The target is a bacterial Dabb family protein.

Target sequence: MLAEIGRSRITARADPLGSPAMVRHILLLQQRPDATAEEIDACRDGLASLVGPIPGLLDCHWGANVAPVERRDGFTHGFSMDFTDRASLEAYGPHPQHRVVAAKVRATFERVVVFDFEL

Starting minibinder: QNEIDVILERVNGKLRIRVDDNYEDMSSEEYAEYVKSLGRRIRKKLKEKYPDFDSNPRLQSAFRDRMASYGI

A model of the two together, with the target as the first chain:
Amino acid sequence: MLAEIGRSRITARADPLGSPAMVRHILLLQQRPDATAEEIDACRDGLASLVGPIPGLLDCHWGANVAPVERRDGFTHGFSMDFTDRASLEAYGPHPQHRVVAAKVRATFERVVVFDFEL
Amino acid sequence: QNEIDVILERVNGKLRIRVDDNYEDMSSEEYAEYVKSLGRRIRKKLKEKYPDFDSNPRLQSAFRDRMASYGI
Repeated sequence: MLAEIGRSRITARADPLGSPAMVRHILLLQQRPDATAEEIDACRDGLASLVGPIPGLLDCHWGANVAPVERRDGFTHGFSMDFTDRASLEAYGPHPQHRVVAAKVRATFERVVVFDFEL
Repeated sequence: QNEIDVILERVNGKLRIRVDDNYEDMSSEEYAEYVKSLGRRIRKKLKEKYPDFDSNPRLQSAFRDRMASYGI
């Protein structure tokens, strides 16, 4: 057994017969130039409100972009959501409460990029 | 049946696509199936209304932006 015994032996392997991997769902958002603070806040609050009602949606984190402006590629805001598994993320898409909120986001933000990855 | 209409809007000199449909009337299963074909339906409507769609960079950009938004 290595001197740092608990660290290296098992940590690199998921349980192949256990729970499915969690998924992190990330969006980068570019607001319309004329979007109001009220419209943007409604998107933030709407997305946060989905945590609880939507099965497998574990959390939501939202923020304005604080990177130097030249590194933003025009993206003004972003959010992340963690899901229990791929199936929970797939069920989130058509969920009625998500559809209402997604429409608000779509109306307020003119360009988005999606990046989903397993944890 | 879910008929769609596609409306172009100009916002601050940028083209945006708005899709008129009855998505709020759909069950989750119906909506999931509907979204699978939605890109094809939107592209078809844009080509019908705007013969230069395939060669028009502003229309192509608006289409790409709309399609990405379904990943929210």

All structures and effects on binding described here are computed by a model rather than measured.

## Trial 1

Q: Binder N12 packs on target P33, and binder A32 on target P94. What do the swaps N12F and A32L do?

A: The variant is a far poorer predicted binder, with no reliable pose. Either larger side chain might crowd its proline partner. The starting design remains the parent, the design to beat.

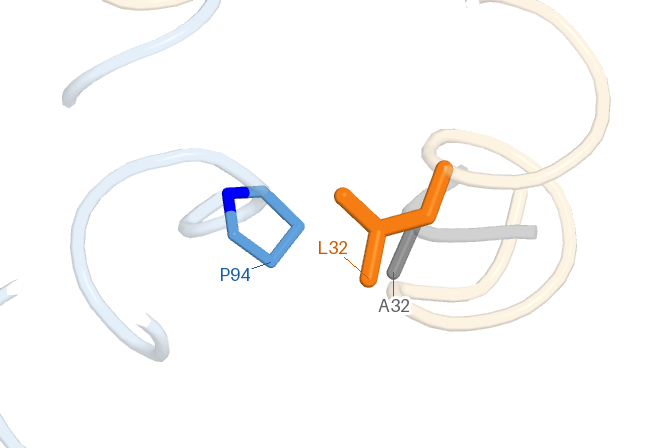
A32L beside target P94, with the old side chain gray, the new one orange and target residues blue. Only one of the repeated predictions is pictured each time, with dashes for its possible hydrogen bonds; the description keeps to bonds found in a majority of the models.

## Trial 2

Q: Binder K14, on a strand, forms a salt bridge with target E110. Binder Y23, in a loop, packs on target R99 and hydrogen-bonds to it through the backbone. How do K14R and Y23E fare?

A: The pair is computed to be favorable and is carried into the new parent. R14 keeps the salt bridge and adds packing on target R111, despite their like charges. E23 loses the packing but keeps the backbone bond. Arginine's reach may help, as may an acid near R99.

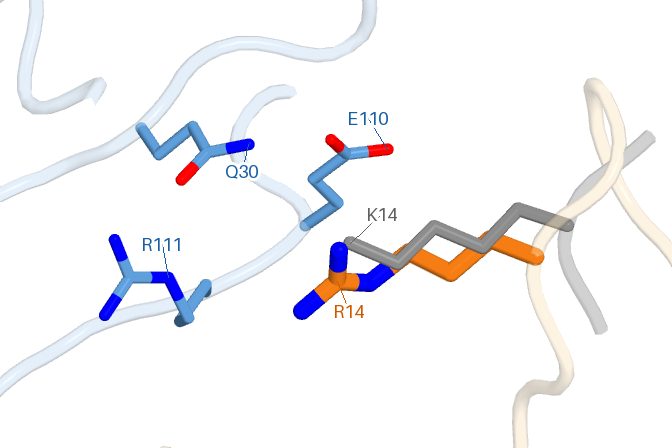
K14R with target Q30, E110 and R111.

## Trial 3

Q: Binder Y31 packs on target P94 and R99. The binder's last residue, I72, nestles among target L27, A102, V105, R106 and V112, its backbone hydrogen-bonded to H25 and Y92. What follows from Y31D and I72T?

A: This is a much poorer predicted binder that cannot be placed with confidence. Both swaps remove nonpolar surface, probably weakening the packing.

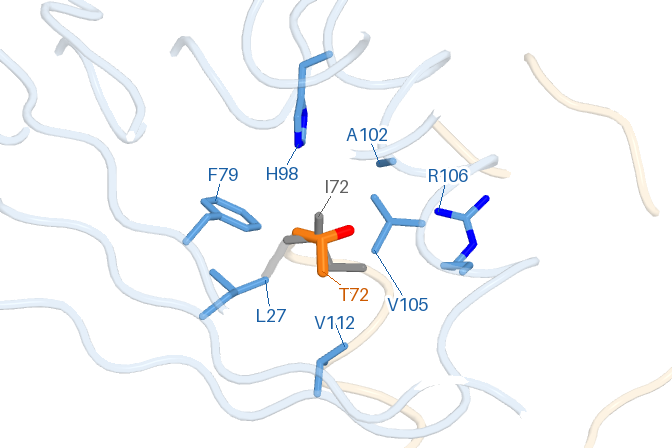
I72T amid target L27, F79, A102, V105 and V112.

## Trial 4

Q: Binder R16 hydrogen-bonds to the backbone of target R106 and lies near the like-charged target R32, while I72 fills its pocket. What about R16L with I72K?

A: The combination is computed to be strongly unfavorable, leaving no dependable pose. Leucine's side chain cannot make the hydrogen bond, and lysine would bring charge into a largely nonpolar pocket. Either could be responsible.

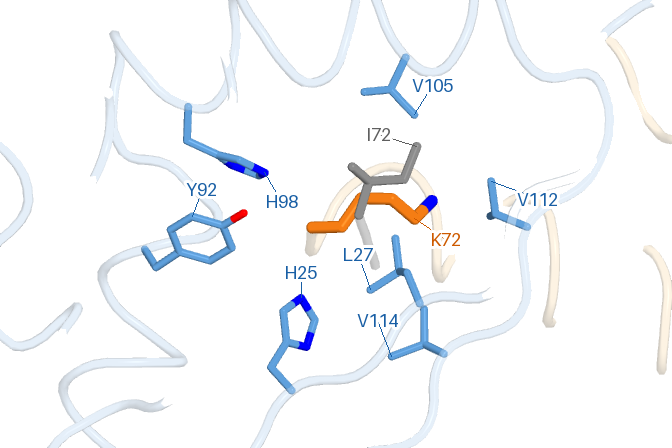
I72K with target H25, L27, Y92, V105 and V112.

## Trial 5

Q: Binder R14 pairs with target E110, and binder Y70 packs on target R106. What happens with R14W and Y70Q?

A: A far poorer predicted binder results, its placement uncertain. Tryptophan cannot form the salt bridge, and glutamine offers R106 no aromatic ring, so both may cost something.

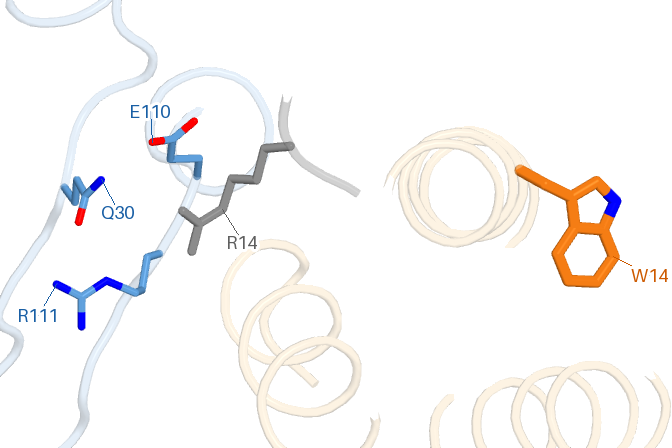
R14W overlaid on the parent's pose, near target Q30, E110 and R111.

## Trial 6

Q: In the parent, binder N12 packs on target P33 and hydrogen-bonds to D34. The backbone of binder G71 bonds to target H25. How do N12A and G71H turn out?

A: Together they are computed to be highly unfavorable. A12 has no lasting contact, H71 only grazes target H25, L27 and V114, and binder I72 stops packing on target R106. A side chain at 71 may unseat the binder's tail, though losing the asparagine could also matter.

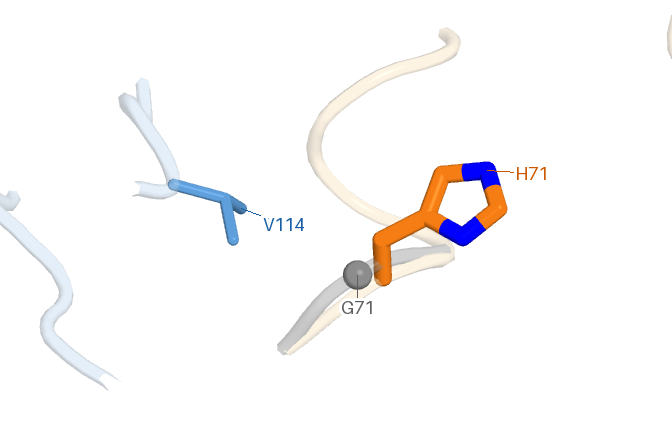
G71H beside target V114.

## Trial 7

Q: Binder N12 touches target P33 and D34, and binder I72 sits against target L27, V105 and their neighbors. What is the effect of N12F with I72E?

A: The design is a much poorer predicted binder and lacks a trustworthy pose. Threonine, lysine and glutamate at 72 have now all accompanied large losses. That suggests the pocket needs a hydrophobic residue, although each came with another swap.

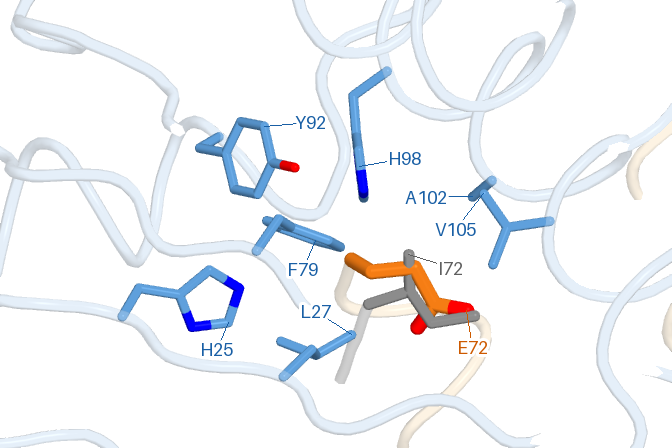
I72E among target H25, L27, F79, Y92 and V105.

## Trial 8

Q: Neither binder E3, in a loop, nor binder R58, in the second helix, touches the target consistently. What comes of E3P and R58E?

A: The variant is a better predicted binder and becomes the parent. Neither new residue makes steady contact, so the interface contacts do not explain the gain. An effect on the binder's own fold or charge is possible.

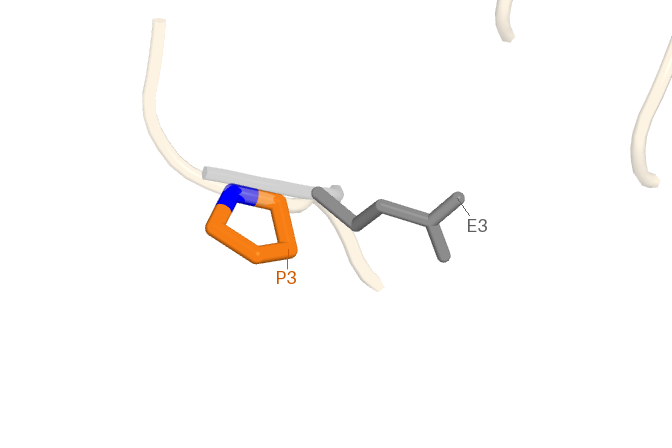
E3P, with no target residue near enough to draw.

## Trial 9

Q: On the second helix, binder R66 lies near the like-charged target R106, and binder A68 brushes target V112 and V114. What do R66I and A68I bring?

A: These swaps are computed to be unfavorable. I66 packs on R106 and I68 on V112, but binder G71 loses its backbone bond to target H25. The new packing may come at the price of shifting the tail.

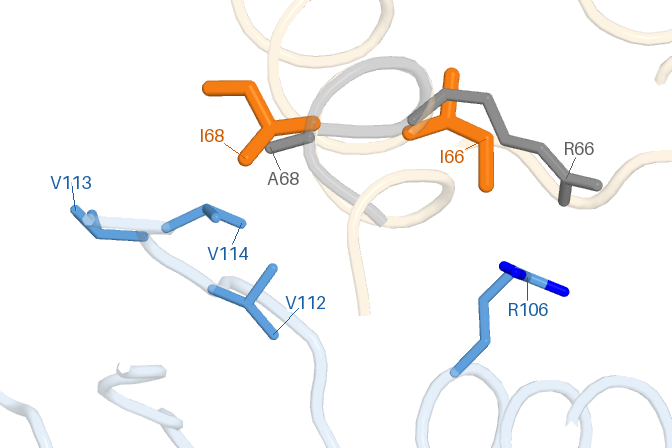
R66I and A68I with target R106, V112 and V114.

## Trial 10

Q: Binder R16 bonds to the backbone of target R106, while binder E24 makes only glancing contact with target R99. How do R16W and E24K compare with the parent?

A: They give a poorer predicted binder. W16 merely skims target E110, and K24 has no steady partner. R106 also loses its hydrogen bond with binder S69 and its packing with binder I72. R16 may help hold this region together, though the charge reversal at 24 could contribute.

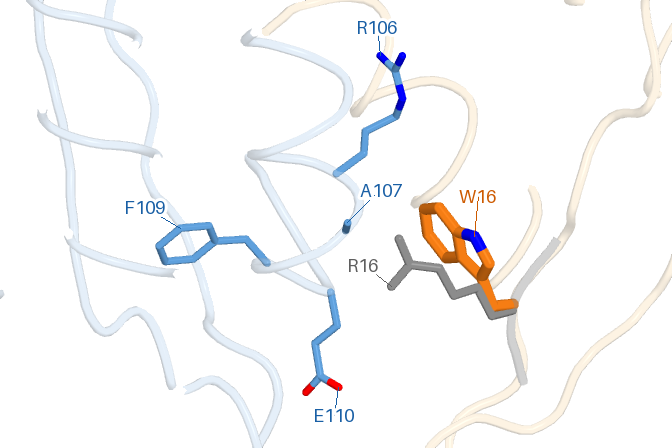
R16W near target R106, A107, F109 and E110.

## Trial 11

Q: Binder R14 forms the salt bridge to target E110. Binder S28, in the first helix, packs on target P94 and hydrogen-bonds to its backbone. What results from R14Q and S28L?

A: The change is computed to be very unfavorable. Q14 hardly reaches E110, and L28 packs on P94 without the hydrogen bond. Target R106 gains a salt bridge with binder E23 but loses its bond to binder S69. The new bridge apparently cannot offset the lost polar contacts.

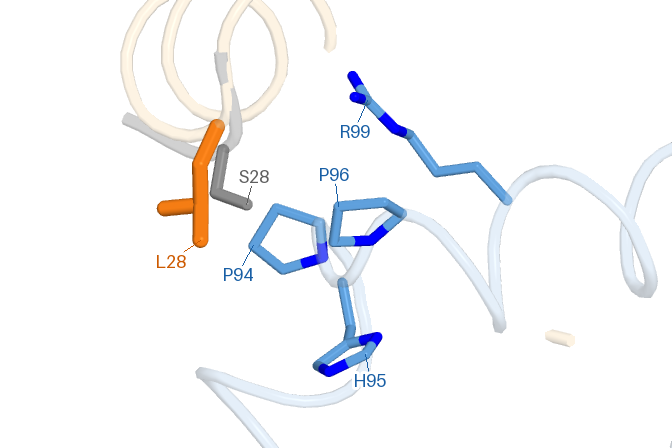
S28L with target P94, H95, P96 and R99.

## Trial 12

Q: Binder N12 meets target P33 and D34, and binder Y31 rests on target P94 and R99. Where do N12H and Y31W lead?

A: The outcome is a far poorer predicted binder with no convincing pose. Histidine may not reproduce asparagine's bonding geometry, and tryptophan may be too large.

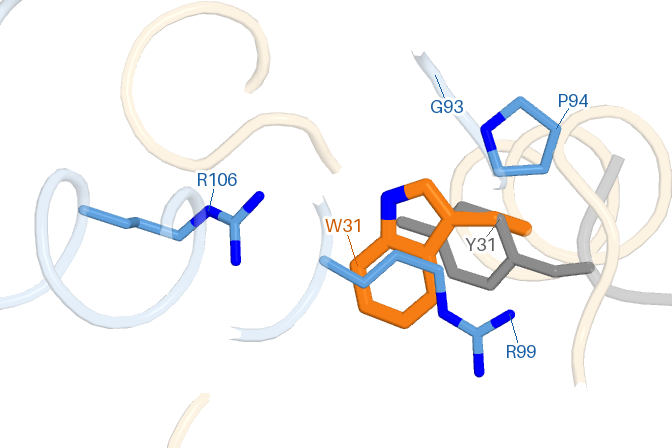
Y31W overlaid on the parent's pose, near target G93, P94, R99 and R106.

## Trial 13

Q: Binder Y31 packs on target P94 and R99, and binder A68 lightly touches target V112 and V114. What if Y31W is paired with A68L?

A: This pairing is computed to be strongly unfavorable. W31 keeps tyrosine's partners and adds target G93, while L68 remains in light contact. However, binder M26 loses its backbone bond to R99, and binder S28 loses its hold on P94. The larger ring plausibly pushes these neighbors away.

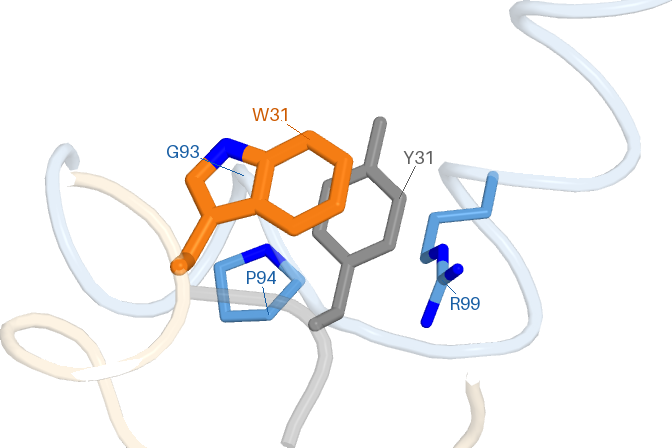
Y31W with target G93, P94 and R99, the parent overlaid on the new pose.

## Trial 14

Q: Binder R66 sits close to target R106, and binder A68 is just within reach of target V112 and V114. How do R66F and A68S perform?

A: The variant is a poorer predicted binder. F66 finds no steady contact, S68 packs on V112, and binder S69 loses its bond to R106. As in trial 9, removing the like charge brings no net gain, perhaps because changes here disturb the end of the helix.

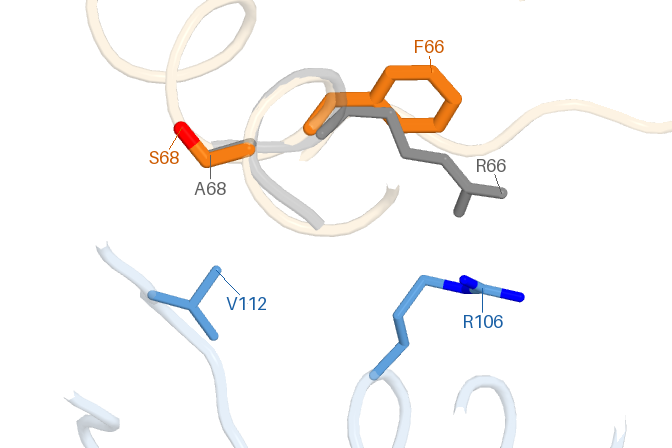
R66F and A68S with target R106 and V112.

## Trial 15

Q: Binder R14 packs on target E110 and R111 and pairs with E110's charge. Binder E24 grazes target R99. What do R14F and E24K do?

A: The pair is computed to be unfavorable. F14 packs on E110 without a salt bridge, K24 still grazes R99, and binder R66 gains packing on target R106. The missing bridge is a likely cost, but E24K also featured in trial 10's loss and may share the blame.

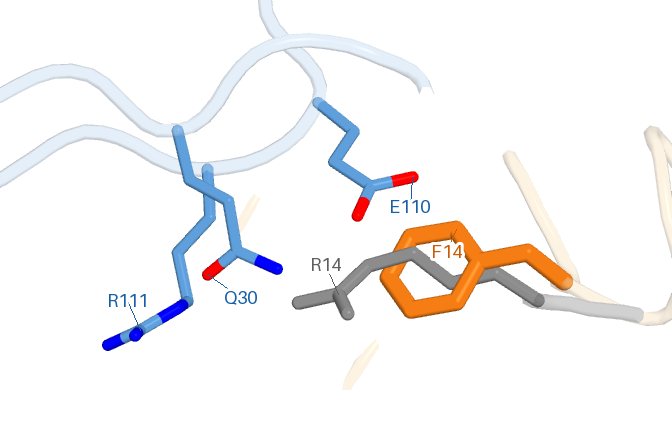
R14F with target Q30, E110 and R111.

## Trial 16

Q: Binder Y31 lies against target P94 and R99, and binder D65 only brushes target E110 and R111. What is the result of Y31R and D65E?

A: They make a much poorer predicted binder, for which no reliable pose emerges. Arginine would replace the ring with a positive charge beside R99, a plausible cause, although D65E is not tested separately.

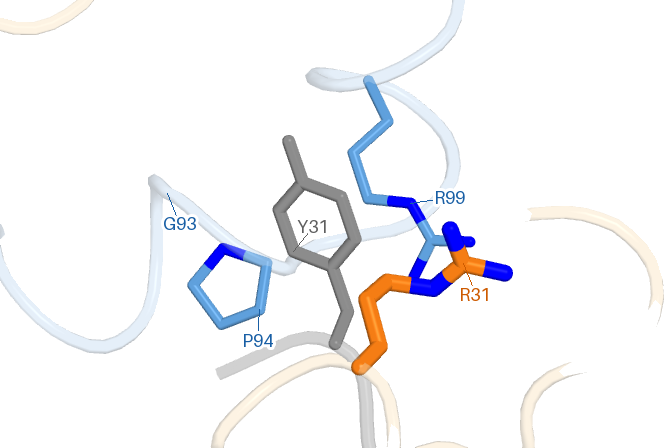
Y31R overlaid on the parent's pose, near target G93, P94 and R99.

## Trial 17

Q: Binder S28 and Y31 both pack on target P94, with S28 bonding to its backbone and Y31 also contacting target R99. How do S28M and Y31M fare?

A: The swaps are computed to be highly unfavorable, and the binder adopts a different pose. M28 packs on target A103 and K104, and M31 on target R99, V100 and A103. Both leave P94, suggesting that serine and tyrosine help set the binder's position.

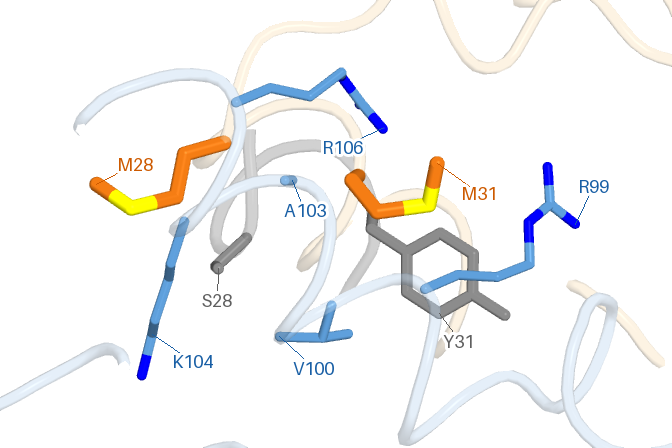
S28M and Y31M with target R99, V100, A103 and K104, the parent overlaid on the new pose.

## The best design

The parent from trial 8, carrying E3P, K14R, Y23E and R58E, is the best overall. It is a far better predicted binder than the start, with a confidently modelled interface.

Final sequence: QNPIDVILERVNGRLRIRVDDNEEDMSSEEYAEYVKSLGRRIRKKLKEKYPDFDSNPELQSAFRDRMASYGI

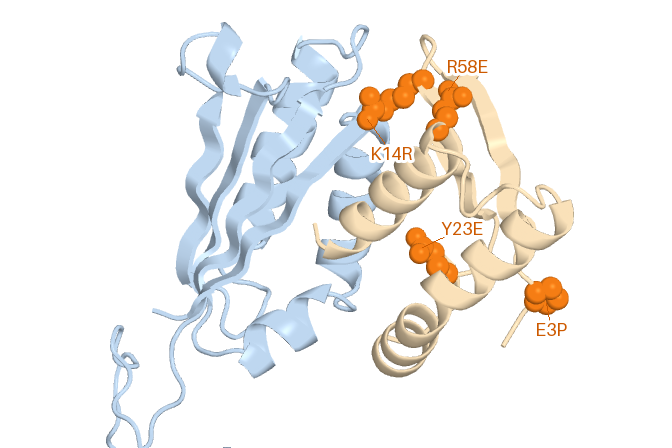
The final complex, with the target pale blue, the binder pale orange and the changed side chains as orange spheres.

## What this target wants

Because the swaps came in pairs, preferences at single positions are inferences. The predictions favor a hydrophobic side chain like isoleucine at binder position 72, filling the pocket of target L27, F79, A102, V105 and V112. Glycine at 71 suits the tail's backbone bonding to target H25.

At target P94 and R99, they favor binder Y31 flanked by small S28 and A32, with backbone bonds from binder E23 and M26 to R99. Elsewhere they favor a positive side chain at binder 14 for target E110, and hydrogen-bonding ones at binder 12 for target D34 and at binder 16 and 69 for target R106.

The predictions argue against polar or charged residues at binder 72, replacing Y31 even with another aromatic, and removing the charge at 14. They also discourage trading hydrogen bonds for bulk, since added packing repeatedly comes with lost contacts nearby.